# Mutating a minibinder against a bacterial cupin

The target was a bacterial cupin: MLRKPLPLRTVWVMDLPEQLHSKCVYIAGEGEYLWYAAMCCPCGCGATLHMSLMPEGSPRWHLTEGLDGTISLHPSVWRTVDCRSHFFLQKGLIHWCSNN

The starting minibinder was: MKEVTAVVISNKKGKLSRKSYKLKLVEVKKDGDKLIYLLIDKDGNRYKAIAKEKNPYPNDLKADDSDKPDELVSIKFFDSKGELLGRAVLLIKQ

A model of the two together, with the target as the first chain:
């Protein structure tokens, strides 16, 4: 029933590449200023997701970096259209949520 | 007019600075493979943001408490005289 957690490799960039690798989460920023996280939707639908890390954003996410270099985003990511994927990114792993 | 916050990072000889602009979106024009955002602040100052049409999906995500996610656009940001102010992300209120 539940999907397996999916590992993602973290890539720190100044500019987002034109094509995102499906197994990566990209953290875009310049120097100490982080703008957003980007990734292919982990369900495989082909969508590209952007999650604002800026305090000005609505919604916005908080990034935590672990000692092993993996990242976590808080709160969950919940698409309101199309595949309606709902998941947490915790310590580099995608953890799926139930949509109730 | 939609509300826009432009978060601008300027890099002058390696010195980074950050400034947020509270703006209204006047118009979006397409020029070839580029999108041109025409923006105005509360004092009537005009700004232009130029992006490649590389963000084909507006943000449709929500955090626990948000019903209307911002649309994110990564861009080059200019004043009315055409001077580059920096690289920016526009947060466009849906």
């Amino acid at each position: 029933m539940l999907r397996k957690p999916l590992p993602l490799r973290t890539v720190w960039v100044m500019d987002l590449p034109e094509q995102l690798h499906s197994k990566c989460v990209y953290i875009a920023g310049e120097g100490e200023y982080l703008w957003y996280a980007a990734m292919c939707c982990p369900c495989g639908c082909g969508a590209t997701l952007h999650m604002s890390l800026m305090p000005e954003g609505s919604p916005r996410w908080h990034l935590t970096e672990g000692l092993d270099g993996t990242i976590s985003l808080h709160p969950s990511v919940w698409r309101t259209v199309d595949c309606r994927s709902h998941f947490f990114l915790q310590k580099g792993l995608i953890h799926w949520c139930s949509n109730n | 007019m939609k509300e826009v916050t432009a978060v601008v990072i300027s890099n002058k000889k390696g010195k980074l600075s950050r400034k947020s602009y509270k703006l209204k979106l006047v118009e979006v024009k397409k020029d070839g493979d580029k999108l041109i955002y025409l923006l105005i602040d509360k004092d009537g100052n005009r700004y232009k943001a130029i992006a490649k049409e590389k963000n084909p999906y507006p943000n449709d995500l929500k955090a626990d408490d948000s019903d209307k996610p911002d649309e994110l656009v990564s861009i080059k940001f200019f004043d009315s005289k055409g001077e580059l102010l920096g690289r920016a992300v526009l947060l466009i209120k849906q």

Every structure and binding effect described here came from computed predictions of the complex, not from measurement.

## p.Ser20Thr

Applied to the starting design, the first template, p.Ser20Thr was predicted to disfavor binding. On binder strand 2, threonine kept serine's hydrogen bond to target Glu56, but binder Ser74 lost its bond to target Tyr36. The local contacts did not explain the decline.

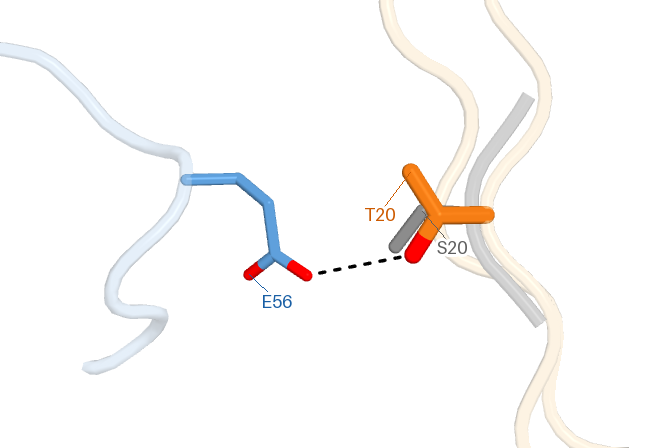
Binder mutation p.Ser20Thr beside target Glu56, with the old side chain gray, the new one orange and the target blue. Here and below, any dashes link polar atoms that lie close in one sampled model; the description keeps to bonds found in a majority of the models.

## p.Pro69Arg + p.Arg87Lys

For predicted binding, p.Pro69Arg + p.Arg87Lys was highly beneficial. In the binder's loop, Arg69 lay against target Pro59, as proline had. On strand 6, Lys87 kept the salt bridge to target Asp15 and the contact with Trp35, but gave up arginine's links to Glu30 and the Met14 backbone.

Elsewhere, binder Tyr57 gained packing and a hydrogen bond with target Tyr36, so the benefit may have been indirect. Neither mutation was tested alone, and both entered the template.

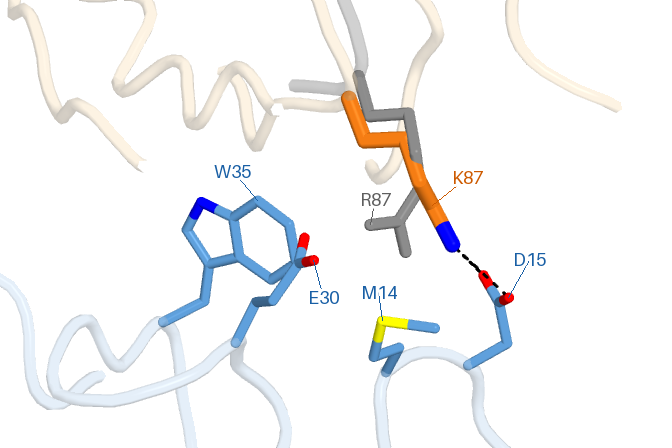
Mutation p.Arg87Lys with target Met14, Asp15, Glu30 and Trp35.

## p.Asp60Val + p.Ala63Ile + p.Arg69Phe + p.Asp70Ala

Per the model, p.Asp60Val + p.Ala63Ile + p.Arg69Phe + p.Asp70Ala probably impaired recognition severely. Binder Asp60 had formed a salt bridge with target Arg79 and hydrogen bonds with Thr80, while binder Asp70 had bonded to the backbone of target Ser58. Their replacements held no stable contact. Binder Ile63 additionally reached target Pro59, which Phe69 only grazed. The more hydrophobic loop had apparently lost its polar anchors.

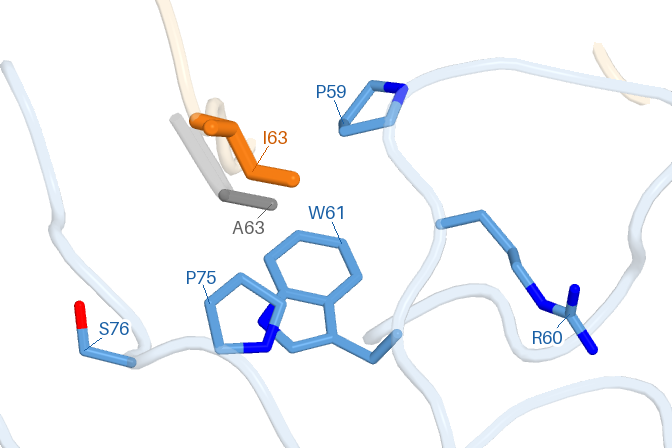
Mutation p.Ala63Ile with target Pro59, Trp61 and Pro75.

## p.Lys54Asp + p.Lys62Asn + p.Ala63Trp + p.Lys87Phe

The affinity of the p.Lys54Asp + p.Lys62Asn + p.Ala63Trp + p.Lys87Phe mutant was estimated to be far below the template's. In the template, binder Lys62 had engaged target Trp78 and Thr80, Ala63 had nestled against target Trp61 and Pro75, and Lys87 had paired with target Asp15. Binder Lys54 had lacked a regular partner. The mutant could not be placed reliably, so crowding by tryptophan or loss of the charge pair remained conjecture.

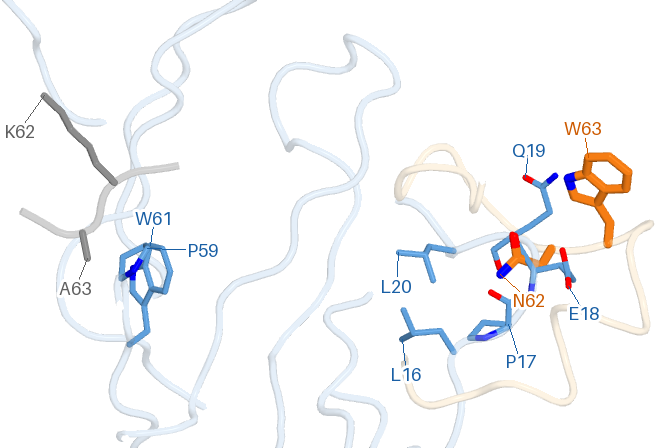
Mutations p.Ala63Trp + p.Lys62Asn laid onto the template's pose, with target residues including Leu16, Glu18, Pro59 and Trp61.

## p.Leu16Lys + p.Arg18Met + p.Arg69His + p.Ser74Phe

With p.Leu16Lys + p.Arg18Met + p.Arg69His + p.Ser74Phe, the modelled complex seemed much more loosely bound. On binder strand 2, Lys16 gained a salt bridge to target Glu30 but left Tyr33, while uncharged Met18 forfeited arginine's salt bridge to target Glu56. Binder His69 stayed on target Pro59, and Phe74 leaned on target Tyr36. The strand 2 losses plausibly outweighed the gains, though no mutation was isolated.

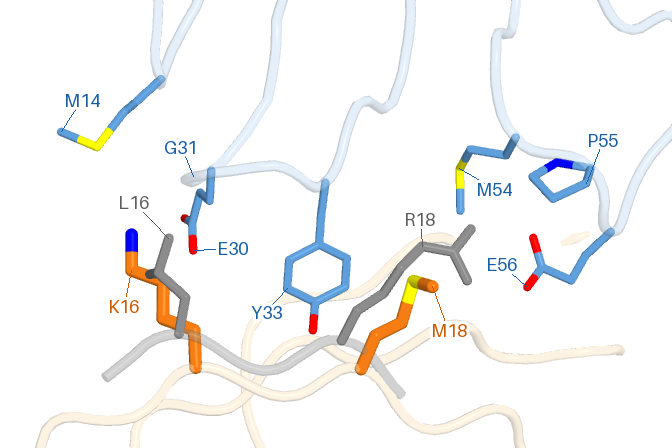
Mutations p.Leu16Lys + p.Arg18Met with target Glu30, Tyr33 and Glu56.

## p.Leu16Arg

Applied to the template, p.Leu16Arg was computed to be binding-neutral. Arginine preserved leucine's packing against target Glu30 and Tyr33, reached Gly31 and formed a salt bridge with Glu32. Its long side chain could apparently stand in for leucine, while charge pairs often add little when they compete with water. The template kept Leu16.

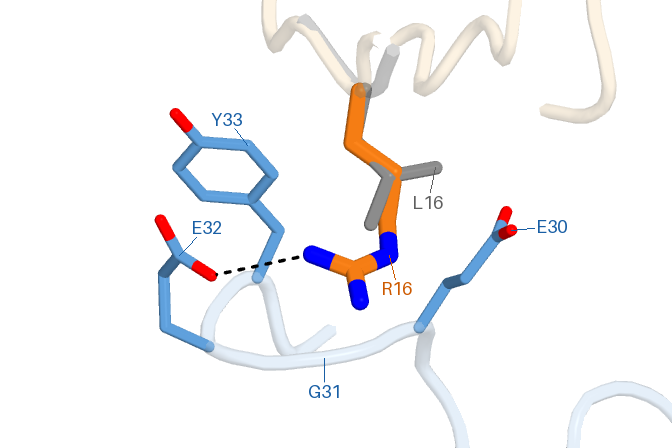
Mutation p.Leu16Arg with target Glu30, Gly31, Glu32 and Tyr33.

## p.Ser17Ile + p.Asp60Tyr + p.Arg69Pro + p.Asp70Val

For binding, p.Ser17Ile + p.Asp60Tyr + p.Arg69Pro + p.Asp70Val was expected to be detrimental. Binder Tyr60 retained the main-chain hydrogen bonds to target Thr80 but could not replace the salt bridge to Arg79. Binder Val70 touched target Pro59 instead of bonding to Ser58, and binder Ile17 and Pro69 made no lasting contact. Removing the loop aspartates had again accompanied a decline.

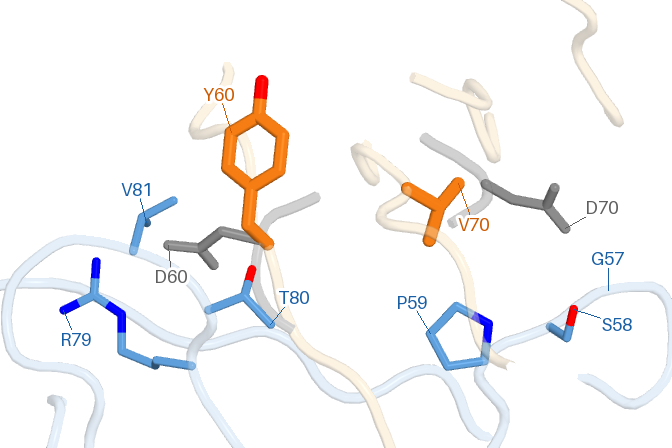
Mutations p.Asp60Tyr + p.Asp70Val with target Ser58, Pro59, Arg79 and Thr80.

## p.Leu61Val + p.Asp70Phe

According to the model, p.Leu61Val + p.Asp70Phe probably weakened recognition greatly. Binder Val61 still occupied leucine's largely hydrophobic site among target Leu49, Met51, Trp61, Val77 and Arg79, and also touched Trp78. Binder Phe70 rested on target Ser58 without aspartate's hydrogen bonds. Their loss was a likely cause, although the shorter valine may also have filled its site less well.

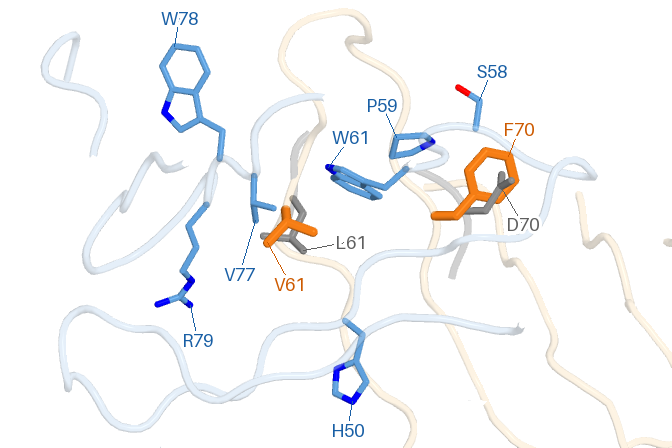
Mutations p.Leu61Val + p.Asp70Phe with target Ser58, Trp61, Val77, Trp78 and Arg79.

## p.Glu71Gln

The p.Glu71Gln mutant's affinity was estimated to be higher than the template's. Neither residue at this position on binder strand 5 held on to the target, so direct contacts offered no explanation. Removing a negative charge next to binder Asp70 may have helped indirectly. This mutant became the template.

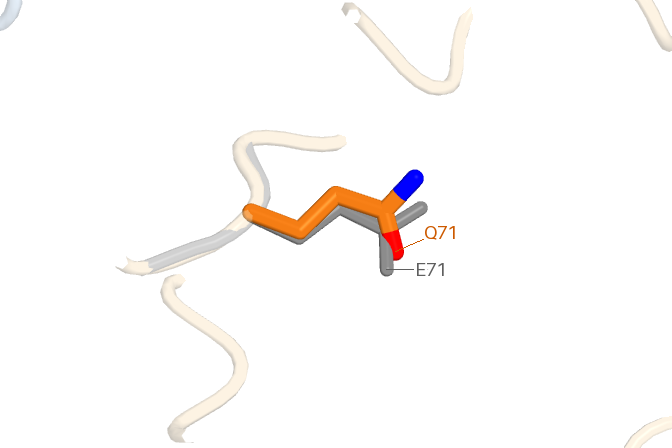
Mutation p.Glu71Gln, with no target residue near enough to be drawn.

## p.Ile9Val

With p.Ile9Val, the predicted complex seemed about as tightly bound as before. On binder strand 1, valine met target Glu30, Tyr33 and Trp35 just as isoleucine had, suggesting that a slightly smaller branched side chain sufficed. The template retained Ile9.

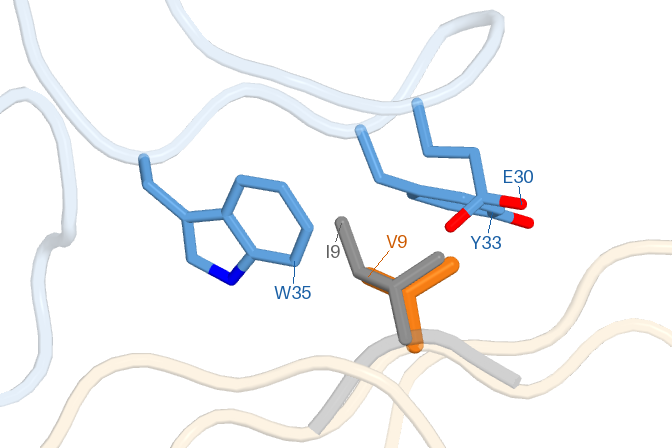
Mutation p.Ile9Val with target Glu30, Tyr33 and Trp35.

## p.Tyr57Leu + p.Ala88Val

Introduced into the template, p.Tyr57Leu + p.Ala88Val strongly disfavored predicted binding. In the binder's loop, Tyr57 had lain against target Tyr36 and His50 and hydrogen-bonded to Tyr36, whereas leucine reached only His50. On strand 6, Val88 lost alanine's faint contact with target Trp35. Leucine may have been too short to span the aromatic pair, but the valine could also have contributed.

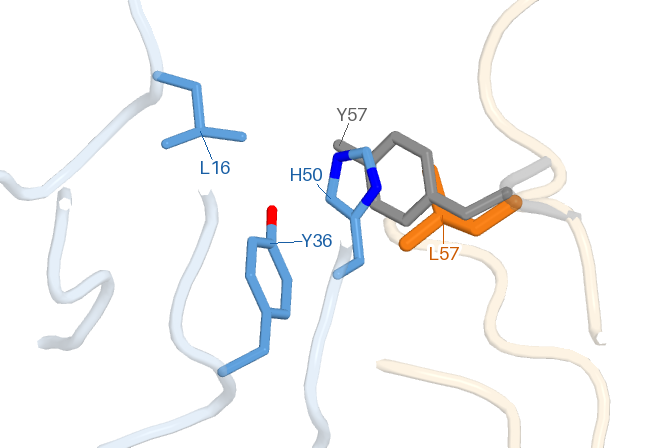
Mutation p.Tyr57Leu with target Leu16, Tyr36 and His50.

## p.Leu16Pro + p.Ile50Thr + p.Ala63Gly + p.Lys68Tyr

For modelled binding, p.Leu16Pro + p.Ile50Thr + p.Ala63Gly + p.Lys68Tyr was very detrimental. Binder Pro16 merely brushed target Glu30 and Tyr33, and Gly63 lost alanine's packing against target Trp61 and Pro75. Binder position 50 stayed off the interface and position 68 at its fringe. Proline disrupts strands and glycine loosens loops, so the binder's own shape may have suffered too.

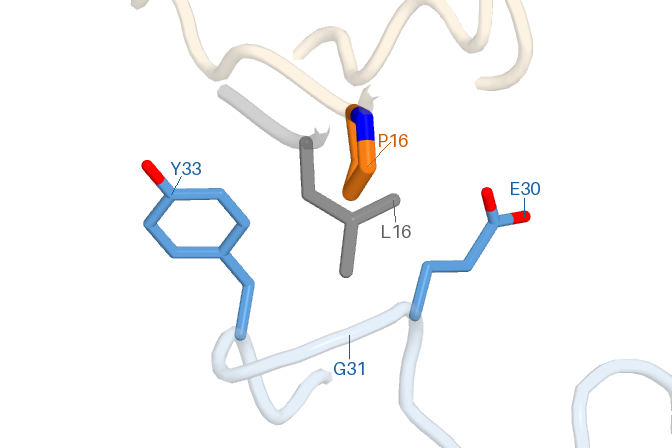
Mutation p.Leu16Pro with target Glu30, Gly31 and Tyr33.

## p.Tyr57His + p.Lys87Met

Per the model, p.Tyr57His + p.Lys87Met probably impaired recognition sharply. Like leucine before it, binder His57 kept contact with target His50 but lost Tyr36. Binder Met87 still covered target Trp35 but had no charge to offer Asp15. Either loss could have mattered.

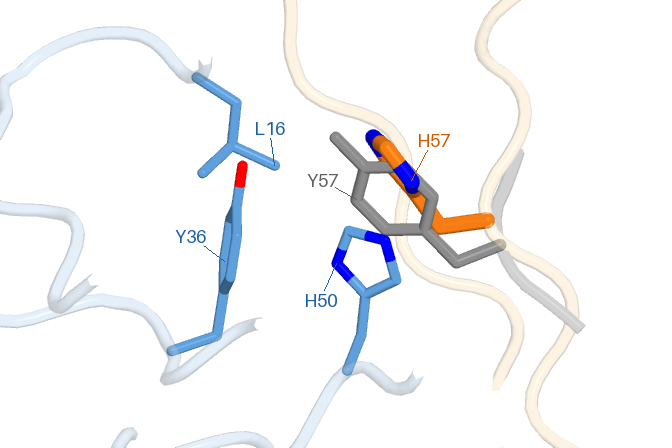
Mutation p.Tyr57His with target Leu16, Tyr36 and His50.

## p.Arg69Tyr

The estimated affinity of the p.Arg69Tyr mutant was close to the template's. In this template, binder Arg69 only skimmed target Ser58, Pro59 and Thr80. Tyrosine settled against Thr80, and binder Ser74 gained a hydrogen bond to target Tyr36. The position seemed not to require a positive charge, but Arg69 was kept.

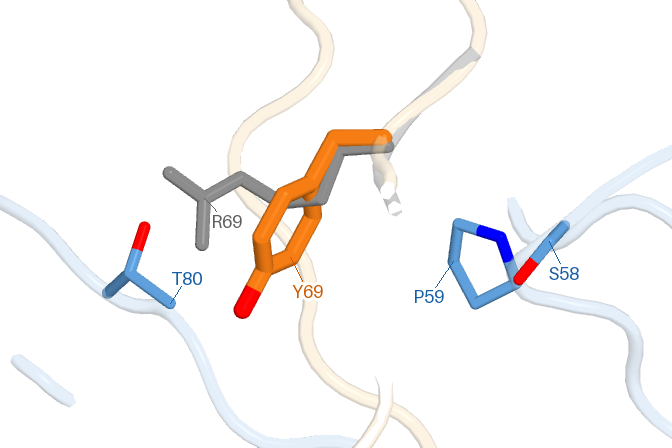
Mutation p.Arg69Tyr with target Ser58, Pro59 and Thr80.

## p.Ala63Glu

With p.Ala63Glu, the computed complex seemed far more loosely bound. Alanine's methyl group had fitted against target Trp61 and Pro75, whereas glutamate found no stable partner. The loop appeared to rearrange, with binder Asp67 and Arg69 forming hydrogen bonds to target Ser58. Meanwhile, binder Val7 and Tyr57 lost their bonds to target Trp35 and Tyr36, respectively. In this template, accommodating glutamate apparently disturbed the wider interface.

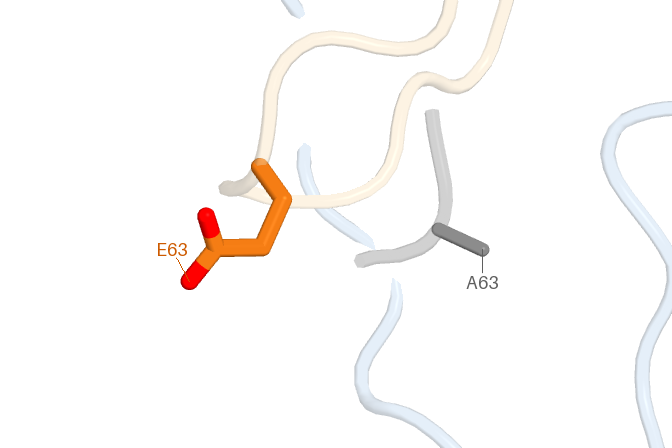
Mutation p.Ala63Glu, with the old binder laid onto the new pose and no target residue close enough to draw.

## p.Asp70Asn

Applied to the template, p.Asp70Asn was predicted to disfavor binding. Despite its similar size, asparagine lost aspartate's packing and hydrogen bonds with target Ser58, which bonded to binder Asn59 and Asp67 instead. This single mutation suggested that the carboxylate itself mattered, perhaps as a good acceptor for a backbone amide.

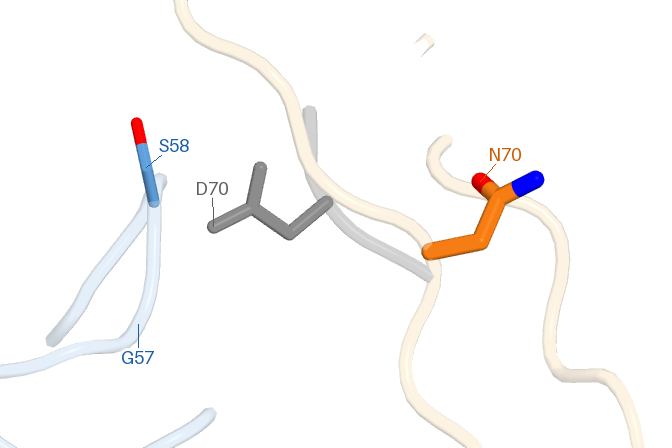
Mutation p.Asp70Asn with target Gly57 and Ser58.

## p.Thr5Ile + p.Lys13Asn + p.Pro56Val + p.Tyr57Phe

For binding to the target, p.Thr5Ile + p.Lys13Asn + p.Pro56Val + p.Tyr57Phe was computed to be beneficial. On binder strand 1, Ile5 lay against target Glu56 as threonine had, while binder loop positions 13 and 56 remained without stable contacts. Binder Phe57 lost the hydrogen bond to target Tyr36 but still spanned Tyr36 and His50, suggesting that the ring mattered more than the hydroxyl.

Binder Leu91 also gained contact with target Gly57, and binder Lys93 bonded to the backbone of target Glu56. No single mutation could be credited, and all four entered the template.

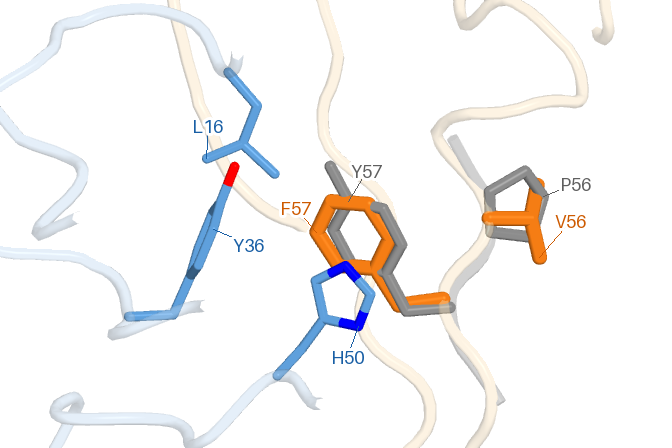
Mutations p.Tyr57Phe + p.Pro56Val with target Leu16, Tyr36 and His50.

## p.Ala63Glu on the updated template

In the model, p.Ala63Glu now probably left recognition intact. Glutamate again gave up alanine's contacts with target Trp61 and Pro75, but this time it hydrogen-bonded to the backbone of target Arg60, which may have compensated. The same mutation thus fared differently in different backgrounds. The template kept Ala63.

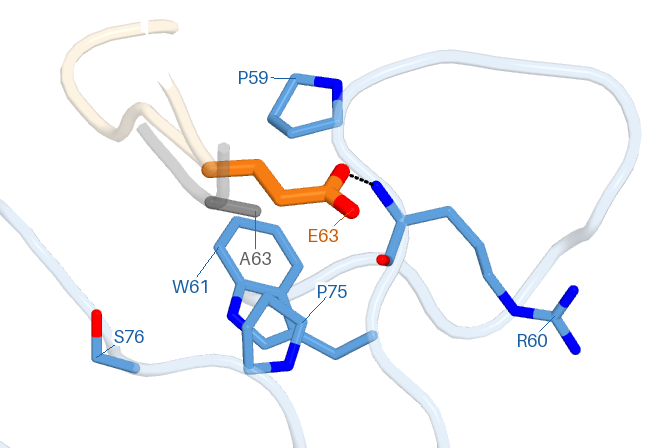
Mutation p.Ala63Glu with target Arg60, Trp61 and Pro75.

## p.Leu16Gln + p.Asp64Lys + p.Arg69Asn + p.Leu91Arg

The p.Leu16Gln + p.Asp64Lys + p.Arg69Asn + p.Leu91Arg mutant's affinity was estimated to be much lower than the template's. On binder strand 6, Arg91 kept leucine's packing and added hydrogen bonds to target Ser52 and to backbone groups between Met54 and Pro59. Binder Gln16 also kept its packing and bonded to the backbone of target Glu30, while Lys64 scarcely reached the target.

However, binder Asn69 lost arginine's hold on target Thr80, and binder Lys93 lost its bond to target Glu56. The contacts did not readily explain so large a decline, though the new bonds may not have repaid the cost of stripping water from polar groups.

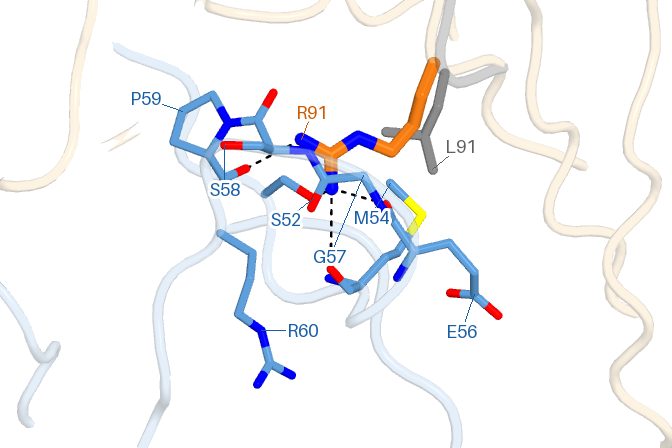
Mutation p.Leu91Arg with target Ser52, Met54, Glu56, Gly57, Ser58 and Pro59.

## The resulting design

The best design carried p.Thr5Ile + p.Lys13Asn + p.Pro56Val + p.Tyr57Phe + p.Pro69Arg + p.Glu71Gln + p.Arg87Lys. It was predicted to bind far better than the starting design, through a confidently modelled interface.

Its sequence was: MKEVIAVVISNKNGKLSRKSYKLKLVEVKKDGDKLIYLLIDKDGNRYKAIAKEKNVFPNDLKADDSDKRDQLVSIKFFDSKGELLGKAVLLIKQ

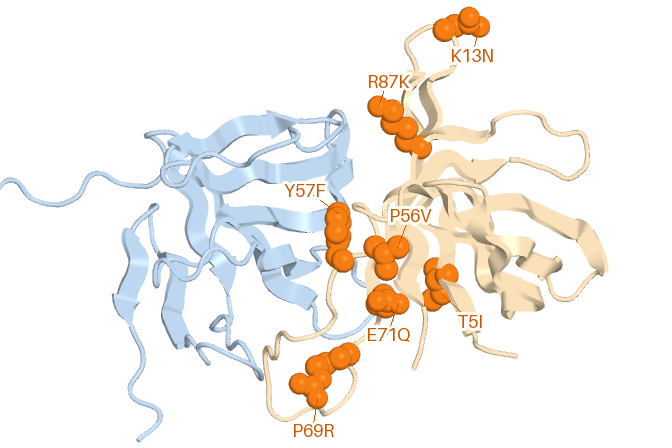
The whole final complex, with the target pale blue, the binder pale orange and the side chains that differ from the start as orange spheres.

## What this target wanted from a binder

The predictions favored a binder loop with polar anchors around a hydrophobic center. Asp60 paired with target Arg79, the Lys62 backbone bonded to target Trp78, and Asp70 held the backbone of target Ser58. Binder Leu61 sat among target Leu49, Met51, Trp61 and Val77. A six-membered aromatic ring at binder position 57 spanned target Tyr36 and His50, and alanine at 63 fitted against target Trp61 and Pro75.

On the binder's strands, the favored designs placed aliphatic side chains at positions 7, 9, 16, 72, 89 and 91 over the surface formed by target Tyr33, Trp35, Tyr36 and Met54. Binder Arg18 and Lys87 supplied positive charges for target Glu56 and Asp15, respectively. Glutamine was preferred to glutamate at binder position 71, while valine at 9, arginine at 16 and tyrosine at 69 were tolerated.

The predictions argued against replacing binder Asp70, even with asparagine, and against threonine at 20, while glutamate at 63 was a risk that depended on the template. With less certainty, because the mutations came in groups, they also discouraged removing the charges at binder positions 18, 60 and 87, or placing leucine or histidine at 57, proline at 16 or arginine at 91.